# Designing an antibody Fv against a Lactococcus peptidase C39 family protein

Target sequence: MTRIFSPVLFHQNDSRWANTQVGDSTLAPEGCGPTSITMILNGYGTSVTPPTVARVANHVGTYNKYNPAYPGADGIDGLTLLSTLDYYDLGYKNITTESQLITELKLGKPVIYGMEWLYSYPNISHFVVLFGYQKGYTTIYDPLGKLTGLQSVDKLWKHPSQLPDDHDAGFPLWSVVPK

Starting Fv, with heavy (HC) and light (LC) chains each numbered sequentially: VH: QVQLQESGPGLVKPSETLSLTCTVSGGSISPNFYRWGWIRQPPGKGLEWIGSILGNGNTTYNPSLKSRVTISVDTSKNQFSLKMNSMTAADTAVYYCARRVSYRKKKGKKSSSTVFDYWGQGTLVTVSS VL: QSALTQPPSVSGAPGQRVAISCTGSSANIGYRYYVHWYQQLPRTAPKLLIYGGSSRASGVPDRFSGSQSGTSASLVITGLQPEDEADYFCQSYEGNPVLPVFGTGTKVTVL

Computed backbone of the complex, before any changes:
């Protein structure tokens, strides 16, 4: 039975939770991963909000955890992304080619993408949800809102995250379905 | 303080499978905070990253070795393991286990990278008839 | 097979300065990846020395310094001491997915 995804937009900087503390940070600067997962869950009919998902990510992985030996790991990395999907019993498939991306989008699957911020900031990664496909284009659902809208799949494909820890679990592009 | 210790046979026949285990003490591998990696060093040569695993079993492999490498974890024993099939003389090396961590250059900046901060002592594996 | 090239050896007398280069490309060092350095004393495991291009790991003396520019990185040892005789490896990242790569290694000999 094909699962039907109905995209629902959420923003990490929504005033209801922008300043919600999770770990050693808040959702506004560091919430793109949890908010992307929130959109996936709501799109499949599970009613949750970004603070709930962020607390799960903090619990099951490194999201917003301070490491005094190596300060960092604010925001989500690839390993924590997958651990959070596992917690919610979501299945995922790693996409490693542009043709695979197009195929998954044509099948009506949402895709989480760890991308280079604004296509030009290699030291900043940003997670978004992609859904739908029409003649080389998909729709971005951006937790910050800035990129939300229609975008060329080819352009998106050329700008993956450059951060090594986003690649710890594989290329940072995952289609997601309920298990 | 976290310590890592390799164990396994020092001699493997050509075409057979290498099996190594790394025991972690002074910390747990169960949390998905760190990657646990295998790195090898042929005698007199450089270092080659083999692959890494997380406590939940997710793996990442060097593409040049992926076809014959399996890394696994046993959280109840606080151990992770390396299996490498079809060993040849070119695979003779010191094999290290190591912890892989994310870091930031400055606190709060969203630029991150990974390093290997704790290493085992290494174990020499010789592939010989 | 390493994408990061280092000189096989360098040498210096006690008190002198030595420099070790790590030469890569836009694919691995470029302007995006910080280079890390490991010290490997004889018959021991590598130990993290420099991370993030220029930050010293805990306990590392200030005579060790790292820098990087363009597609290259450099490790400099000033006031060279007999205990600095070791192999030194740089590390960066390369590929799709982005994965760790190590340099070819440099043996430092103290004369």
């Amino acid at each position: 039975m094909t699962r039907i995804f109905s995209p629902v937009l959420f923003h990490q900087n929504d005033s209801r939770w922008a300043n919600t503390q999770v770990g050693d940070s808040t959702l506004a600067p560091e919430g793109c991963g949890p908010t992307s997962i929130t959109m996936i869950l709501n799109g499949y009919g599970t009613s949750v909000t970004p603070p709930t998902v962020a607390r799960v990510a903090n619990h099951v992985g490194t999201y917003n955890k301070y490491n005094p030996a190596y300060p960092g790991a604010d925001g989500i990395d690839g390993l924590t992304l997958l651990s959070t999907l596992d917690y919610y019993d979501l299945g995922y498939k790693n996409i490693t080619t542009e043709s695979q991306l197009i195929t998954e989008l044509k099948l009506g699957k949402p895709v989480i993408y760890g991308m280079e911020w604004l296509y030009s900031y290699p030291n900043i990664s940003h997670f978004v949800v992609l859904f739908g496909y029409q003649k080389g284009y998909t729709t971005i659902y951006d937790p910050l809102g800035k990129l939300t809208g229609l975008q060329s799949v080819d352009k998106l494909w050329k700008h993956p995250s450059q951060l090594p820890d986003d690649h710890d679990a594989g290329f940072p592009l995952w289609s997601v379905v309920p298990k | 303080q976290v310590q890592l210790q390799e164990s396994g046979p020092g001699l493997v026949k050509p075409s057979e499978t290498l099996s190594l285990t790394c025991t972690v003490s002074g910390g747990s591998i169960s949390p998905n905070f760190y990657r646990w990696g295998w790195i090898r060093q042929p005698p007199g040569k450089g270092l080659e990253w083999i692959g890494s695993i997380l406590g939940n079993g997710n793996t990442t492999y060097n593409p040049s070795l992926k076809s014959r490498v399996t890394i696994s974890v046993d959280t109840s024993k606080n151990q992770f393991s390396l299996k490498m099939n079809s060993m040849t003389a070119a695979d003779t090396a010191v094999y290290y286990c190591a912890r892989r961590v994310s870091y930031r250059k400055k606190k709060g900046k969203k630029s991150s990278s990974t390093v290997f901060d704790y290493w085992g002592q290494g174990t020499l594996v010789t592939v010989s008839s | 097979q390493s994408a990061l090239t280092q000189p096989p050896s360098v040498s210096g007398a006690p008190g002198q300065r030595v420099a070790i280069s790590c030469t890569g490309s836009s694919a691995n060092i470029g302007y995006r990846y910080y280079v890390h350095w490991y010290q490997q004393l004889p018959r021991t495991a590598p130990k993290l020395l420099i991370y993030g291009g220029s930050s010293r790991a805990s306990g590392v003396p200030d005579r060790f310094s790292g820098s990087q520019s363009g597609t290259s990185a450099s490790l400099v040892i000033t006031g060279l001491q007999p205990e600095d005789e070791a192999d030194y490896f740089c590390q960066s990242y390369e590929g799709n997915p982005v994965l760790p790569v190590f340099g070819t290694g440099t043996k430092v000999t103290v004369l």

All structures and binding effects here come from computation, and none is an experimental result.

## Mutant 1

What does HC V115W, in CDR-H3, do to the starting design?

Prediction: It is predicted to improve binding and becomes the working design. Both valine and tryptophan rest against target Y70, but the broad indole probably covers that ring better. The pose also shifts: HC Y103 moves from target Y70 to A73, HC R104 trades target G72 and A73 for a salt bridge to D165, and HC N56 hydrogen-bonds to target Y92.

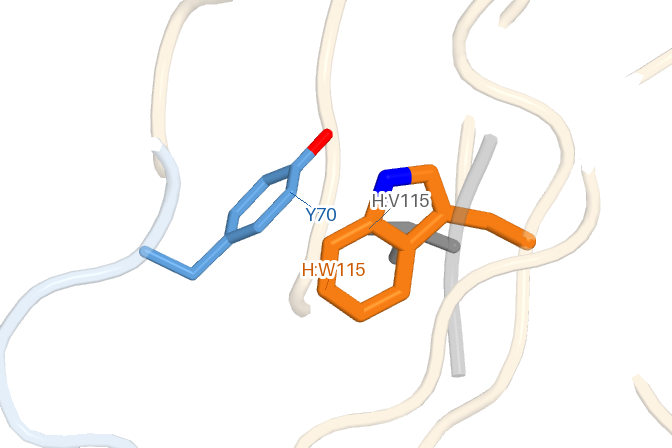
HC V115W beside target Y70, with the old side chain gray, the new one orange and target residues blue. These views use one predicted model apiece and draw its polar contacts as dashes; the text goes by what most predictions agree on, which may be fewer bonds.

## Mutant 2

How does HC Y103L, also in CDR-H3, compare with the working design?

Prediction: Predicted affinity is essentially unchanged, and the change is not kept. Tyrosine lies against target G72 and A73, whereas leucine reaches Y70. One nonpolar contact seems to replace another, suggesting that an aromatic ring is dispensable here.

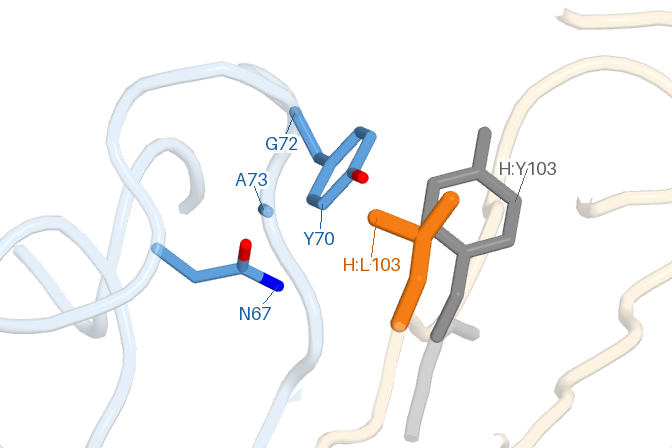
HC Y103L with target N67, Y70, G72 and A73.

## Mutant 3

What follows from combining HC Y34D, HC S112N and LC Y33N?

Prediction: This is a large predicted loss, with no reliable binding geometry. In the working design, HC Y34 (CDR-H1) hydrogen-bonds to target Y63, HC S112 (CDR-H3) to the backbone and side chain of D165, and LC Y33 (CDR-L1) to Q162 while touching P164. The shorter replacements for the tyrosines may not reach their partners, but no change is tested alone.

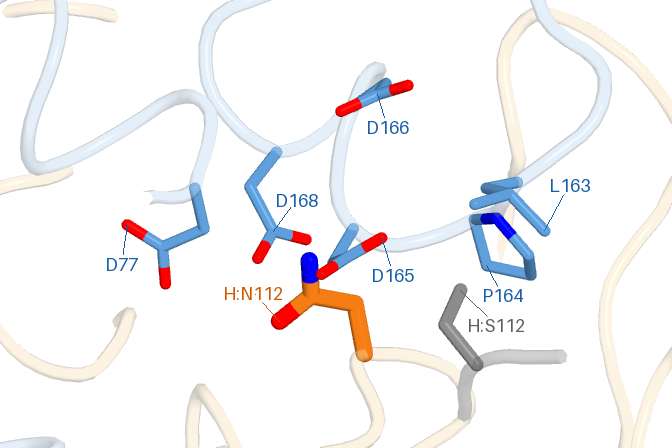
HC S112N overlaid on the earlier pose, near target P164, D165 and D166.

## Mutant 4

How does the combination of HC N58H, HC R100K, HC S111P and LC Y33A fare?

Prediction: Predicted affinity falls sharply, and the Fv cannot be placed with confidence. HC N58 (CDR-H2) normally hydrogen-bonds to the backbone of target A169. In CDR-H3, R100 pairs with target D168 and S111 grazes L163. Lysine keeps the charge, but proline could distort the loop and alanine cannot make the LC Y33 side-chain bond to target Q162.

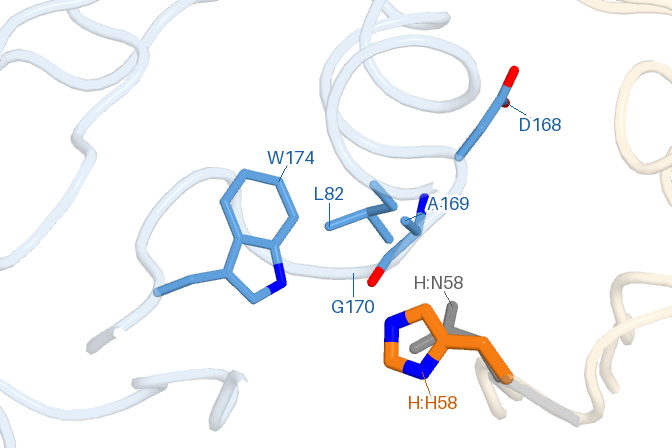
HC N58H overlaid on the earlier pose, near target D168, A169 and G170.

## Mutant 5

What happens with HC N58Y, S112R and W115Y together?

Prediction: The mutant is far inferior by the score, and its pose is uncertain. Bulky residues replace the small hydrogen-bond partners of target A169 and D165, while a smaller ring replaces the indole on target Y70. Crowding may outweigh any attraction between arginine and aspartate, although the three effects cannot be separated.

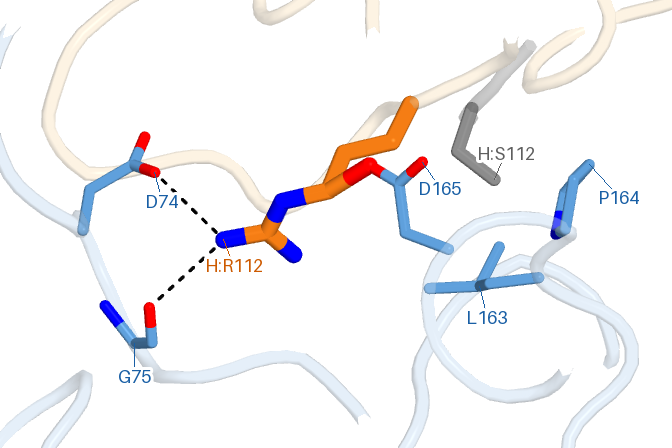
HC S112R with target D74, L163, P164 and D165.

## Mutant 6

What is the effect of HC L54K, in CDR-H2?

Prediction: It is predicted to impair binding severely, leaving no dependable model of the complex. The original leucine makes a hydrophobic contact with target L79. A charged tip may be hard to accommodate in this particular pose and sequence background, but the contacts do not establish the cause.

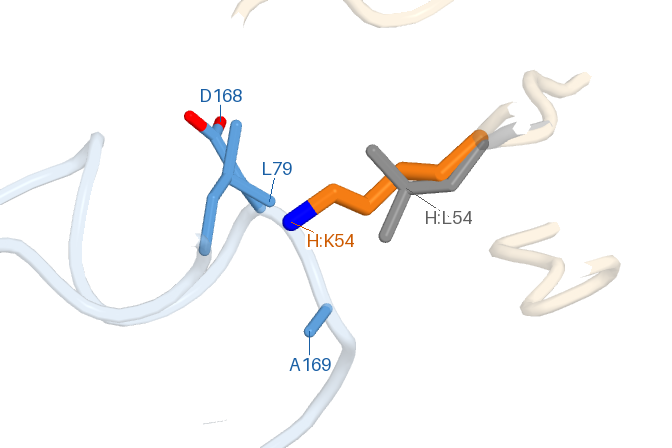
HC L54K overlaid on the earlier pose, near target L79, D168 and A169.

## Mutant 7

What does HC S112Y do on its own?

Prediction: Predicted affinity drops steeply, and no trustworthy pose emerges. Serine sits close enough to target D165 to bond with both its backbone and its side chain. Tyrosine also has a hydroxyl, but carries it at the far end of a large ring, so this site probably needs a compact residue.

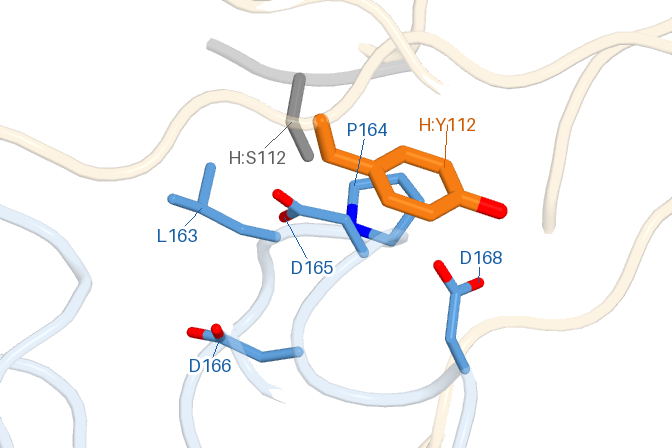
HC S112Y overlaid on the earlier pose, near target L163, P164 and D165.

## Mutant 8

How do HC S102E, LC Y33F and LC V98L perform together?

Prediction: The result is a heavy predicted loss, with the binding mode unresolved. HC S102 (CDR-H3) hydrogen-bonds to target D168, which could repel a glutamate. Phenylalanine lacks the hydroxyl that LC Y33 offers target Q162, and leucine may crowd target P164 and H167, where LC V98 (CDR-L3) nestles. Any of these could contribute.

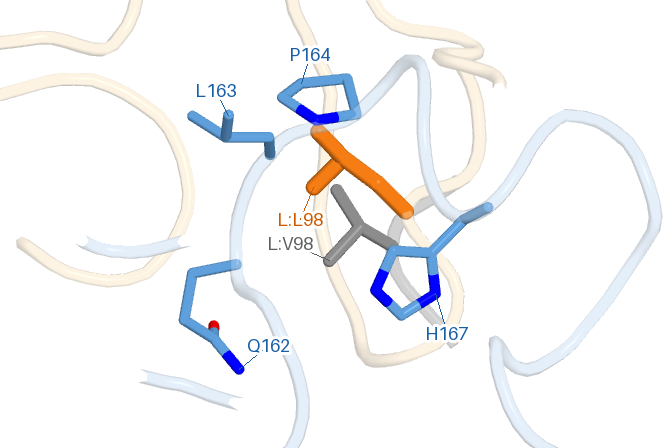
LC V98L overlaid on the earlier pose, near target Q162, P164 and H167.

## Mutant 9

What comes of HC N32W, HC T60K, LC R32L and LC Y33Q?

Prediction: The set is predicted to impair binding greatly, and yields no credible pose. HC N32 (CDR-H1) only brushes target L79, S83 and D86, and HC T60 (CDR-H2) skims H167 through G170, yet neither necessarily has room to grow. In CDR-L1, leucine cannot keep the R32 salt bridge to target E116, and glutamine removes the ring against P164. The individual costs are unknown.

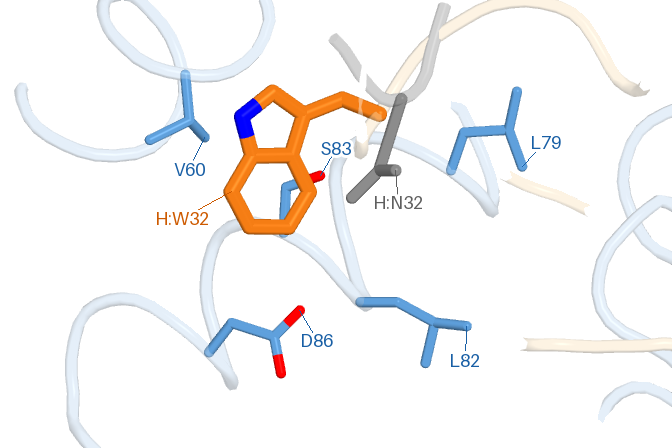
HC N32W overlaid on the earlier pose, near target L79, S83 and D86.

## Mutant 10

Where do HC N32S, Y34S and Y103R leave the design?

Prediction: Predicted affinity rises, and all three enter the working design. HC S32 turns glancing contacts into hydrogen bonds with target S83 and the V60 backbone. HC S34 gives up target Y63 and only grazes L79, while HC R103 keeps the contact with G72 but not A73. Elsewhere, HC N58 gains a hydrogen bond to target Y92, and HC L54 and T60 settle against D168 and A169, respectively. The added hydrogen bonds may help, but no single change can take the credit.

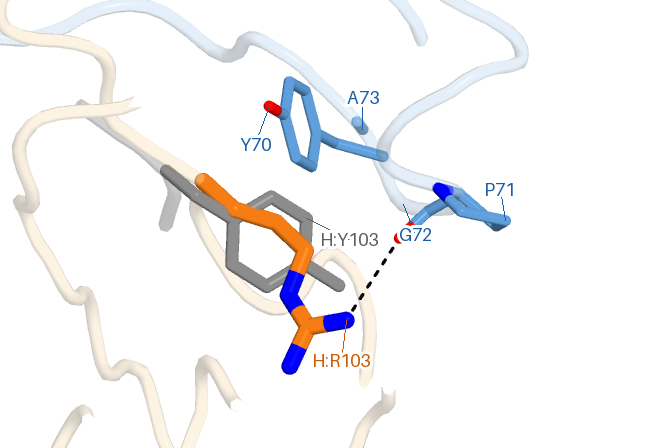
HC Y103R with target Y70, P71, G72 and A73.

## Mutant 11

What is the outcome of HC S34R, HC S112E and LC R32T?

Prediction: By the score this mutant is much inferior, and its placement is unreliable. HC S112E puts a carboxylate where serine bonds to target D165, inviting repulsion. LC R32T removes the positive partner of target E116, and HC S34R adds bulk and charge near L79. All three are plausible liabilities.

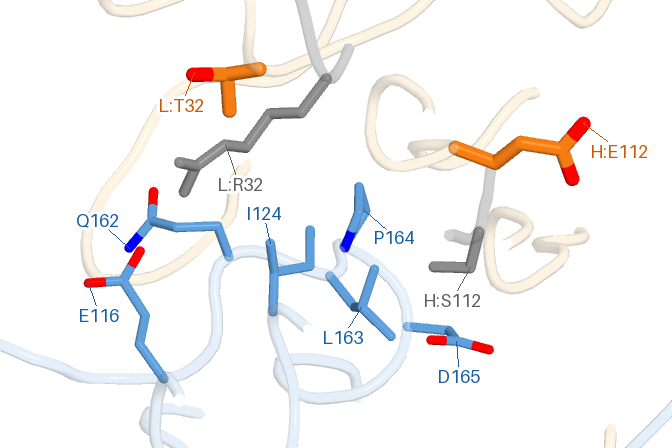
LC R32T and HC S112E overlaid on the earlier pose, near target E116, Q162 and D165.

## Mutant 12

What results from HC S34Y, HC L54K, HC S111R and LC G95A?

Prediction: This is a predicted gain, and the mutant becomes the working design. The restored HC Y34 hydrogen-bonds to target N67, HC R111 lies against N123, and LC A95 (CDR-L3) touches Q162, where glycine had no stable contact. HC K54 retains target L79, but not leucine's contacts with D168 and A169.

The pose shifts, letting HC R100 pair with target D165 and HC F33 reach N67, while HC N58 leaves target Y92 and A169 for L79. Since L54K alone is a large predicted loss in mutant 6, its effect seems to depend on context, and it may merely be tolerated here.

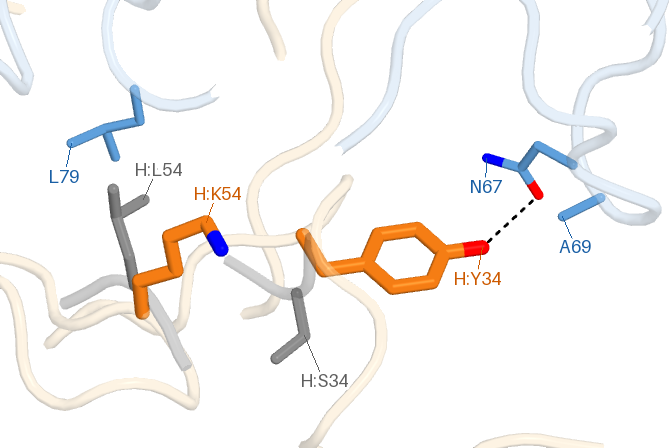
HC L54K and S34Y near target N67, A69 and L79, with the old binder overlaid on the new pose.

## Mutant 13

How does the design respond to HC V101R, HC R111S, HC T114F and LC V98S?

Prediction: Predicted affinity falls a long way, with no convincing pose. All four original residues provide close packing: HC V101 on target Y70, HC R111 on N123, HC T114 on P164, and LC V98 on Q162, P164 and H167. The serines may leave gaps, while arginine and phenylalanine may overfill their sites.

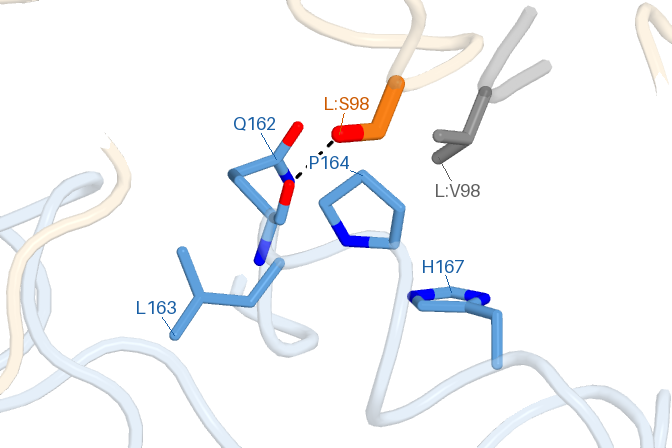
LC V98S with target Q162, L163, P164 and H167.

## Mutant 14

What do HC F33T, HC R100K and LC N96H do together?

Prediction: The mutant is inferior by the score and is set aside. HC T33 (CDR-H1) loses phenylalanine's contacts with target T62, K65 and N67. HC K100 pairs only with target D168, whereas arginine's broader charged group also reaches D165. LC H96 (CDR-L3) keeps the backbone bond to target Q162 but swaps the side-chain bond for packing. As the pose shifts, HC R104 loses target D74, and new contacts, including HC K110 with target E30, apparently fail to compensate.

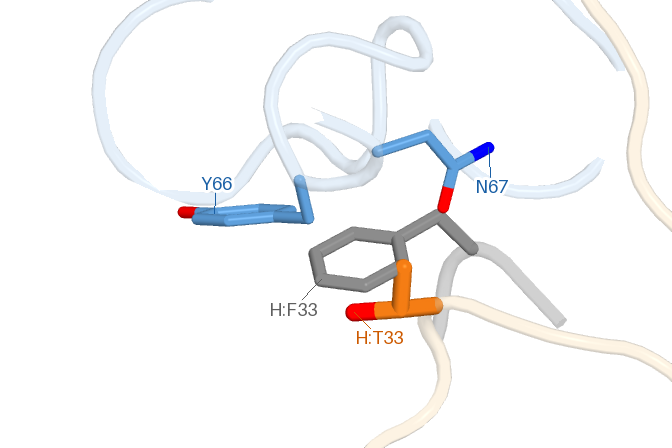
HC F33T near target Y66 and N67, with the old binder overlaid on the new pose.

## What this target wants from a binder

Mutant 12 is the best design overall, with a confidently modelled interface and a large predicted gain over the start. It carries HC N32S, L54K, Y103R, S111R and V115W, plus LC G95A.

Final sequence: VH: QVQLQESGPGLVKPSETLSLTCTVSGGSISPSFYRWGWIRQPPGKGLEWIGSIKGNGNTTYNPSLKSRVTISVDTSKNQFSLKMNSMTAADTAVYYCARRVSRRKKKGKKRSSTWFDYWGQGTLVTVSS VL: QSALTQPPSVSGAPGQRVAISCTGSSANIGYRYYVHWYQQLPRTAPKLLIYGGSSRASGVPDRFSGSQSGTSASLVITGLQPEDEADYFCQSYEANPVLPVFGTGTKVTVL

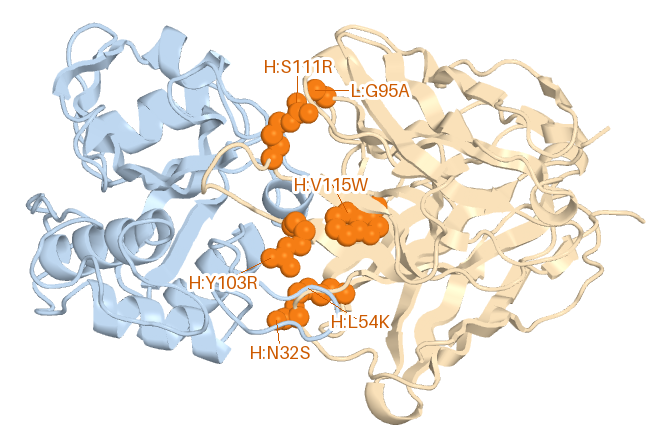
The whole final complex, with the target pale blue, the binder pale orange and side chains that differ from the start as orange spheres.

The predictions favor positive charge facing the target's aspartates. HC R35 pairs with D77 and D168, HC R100 with D165 and D168, HC R103 with D74, and HC R104 with D166. They also favor nonpolar cover for target Y70 from HC V101 and W115, the tryptophan being the only predicted gain traced to a single change.

Around target Q162 to D165, the models favor hydrogen bonds from LC Y33, LC N96 and HC S102, and snug packing from LC V98 and HC T114. HC S112, which ends up bonded to target N123, appears to need a small side chain. Aromatic HC F33 and Y34 suit the loop around target N67.

The predictions argue against bulk at HC 112 and against assuming that HC K54 suits every background. On weaker evidence from combined changes, they also discourage acidic residues beside the target's aspartates and any replacement of LC Y33.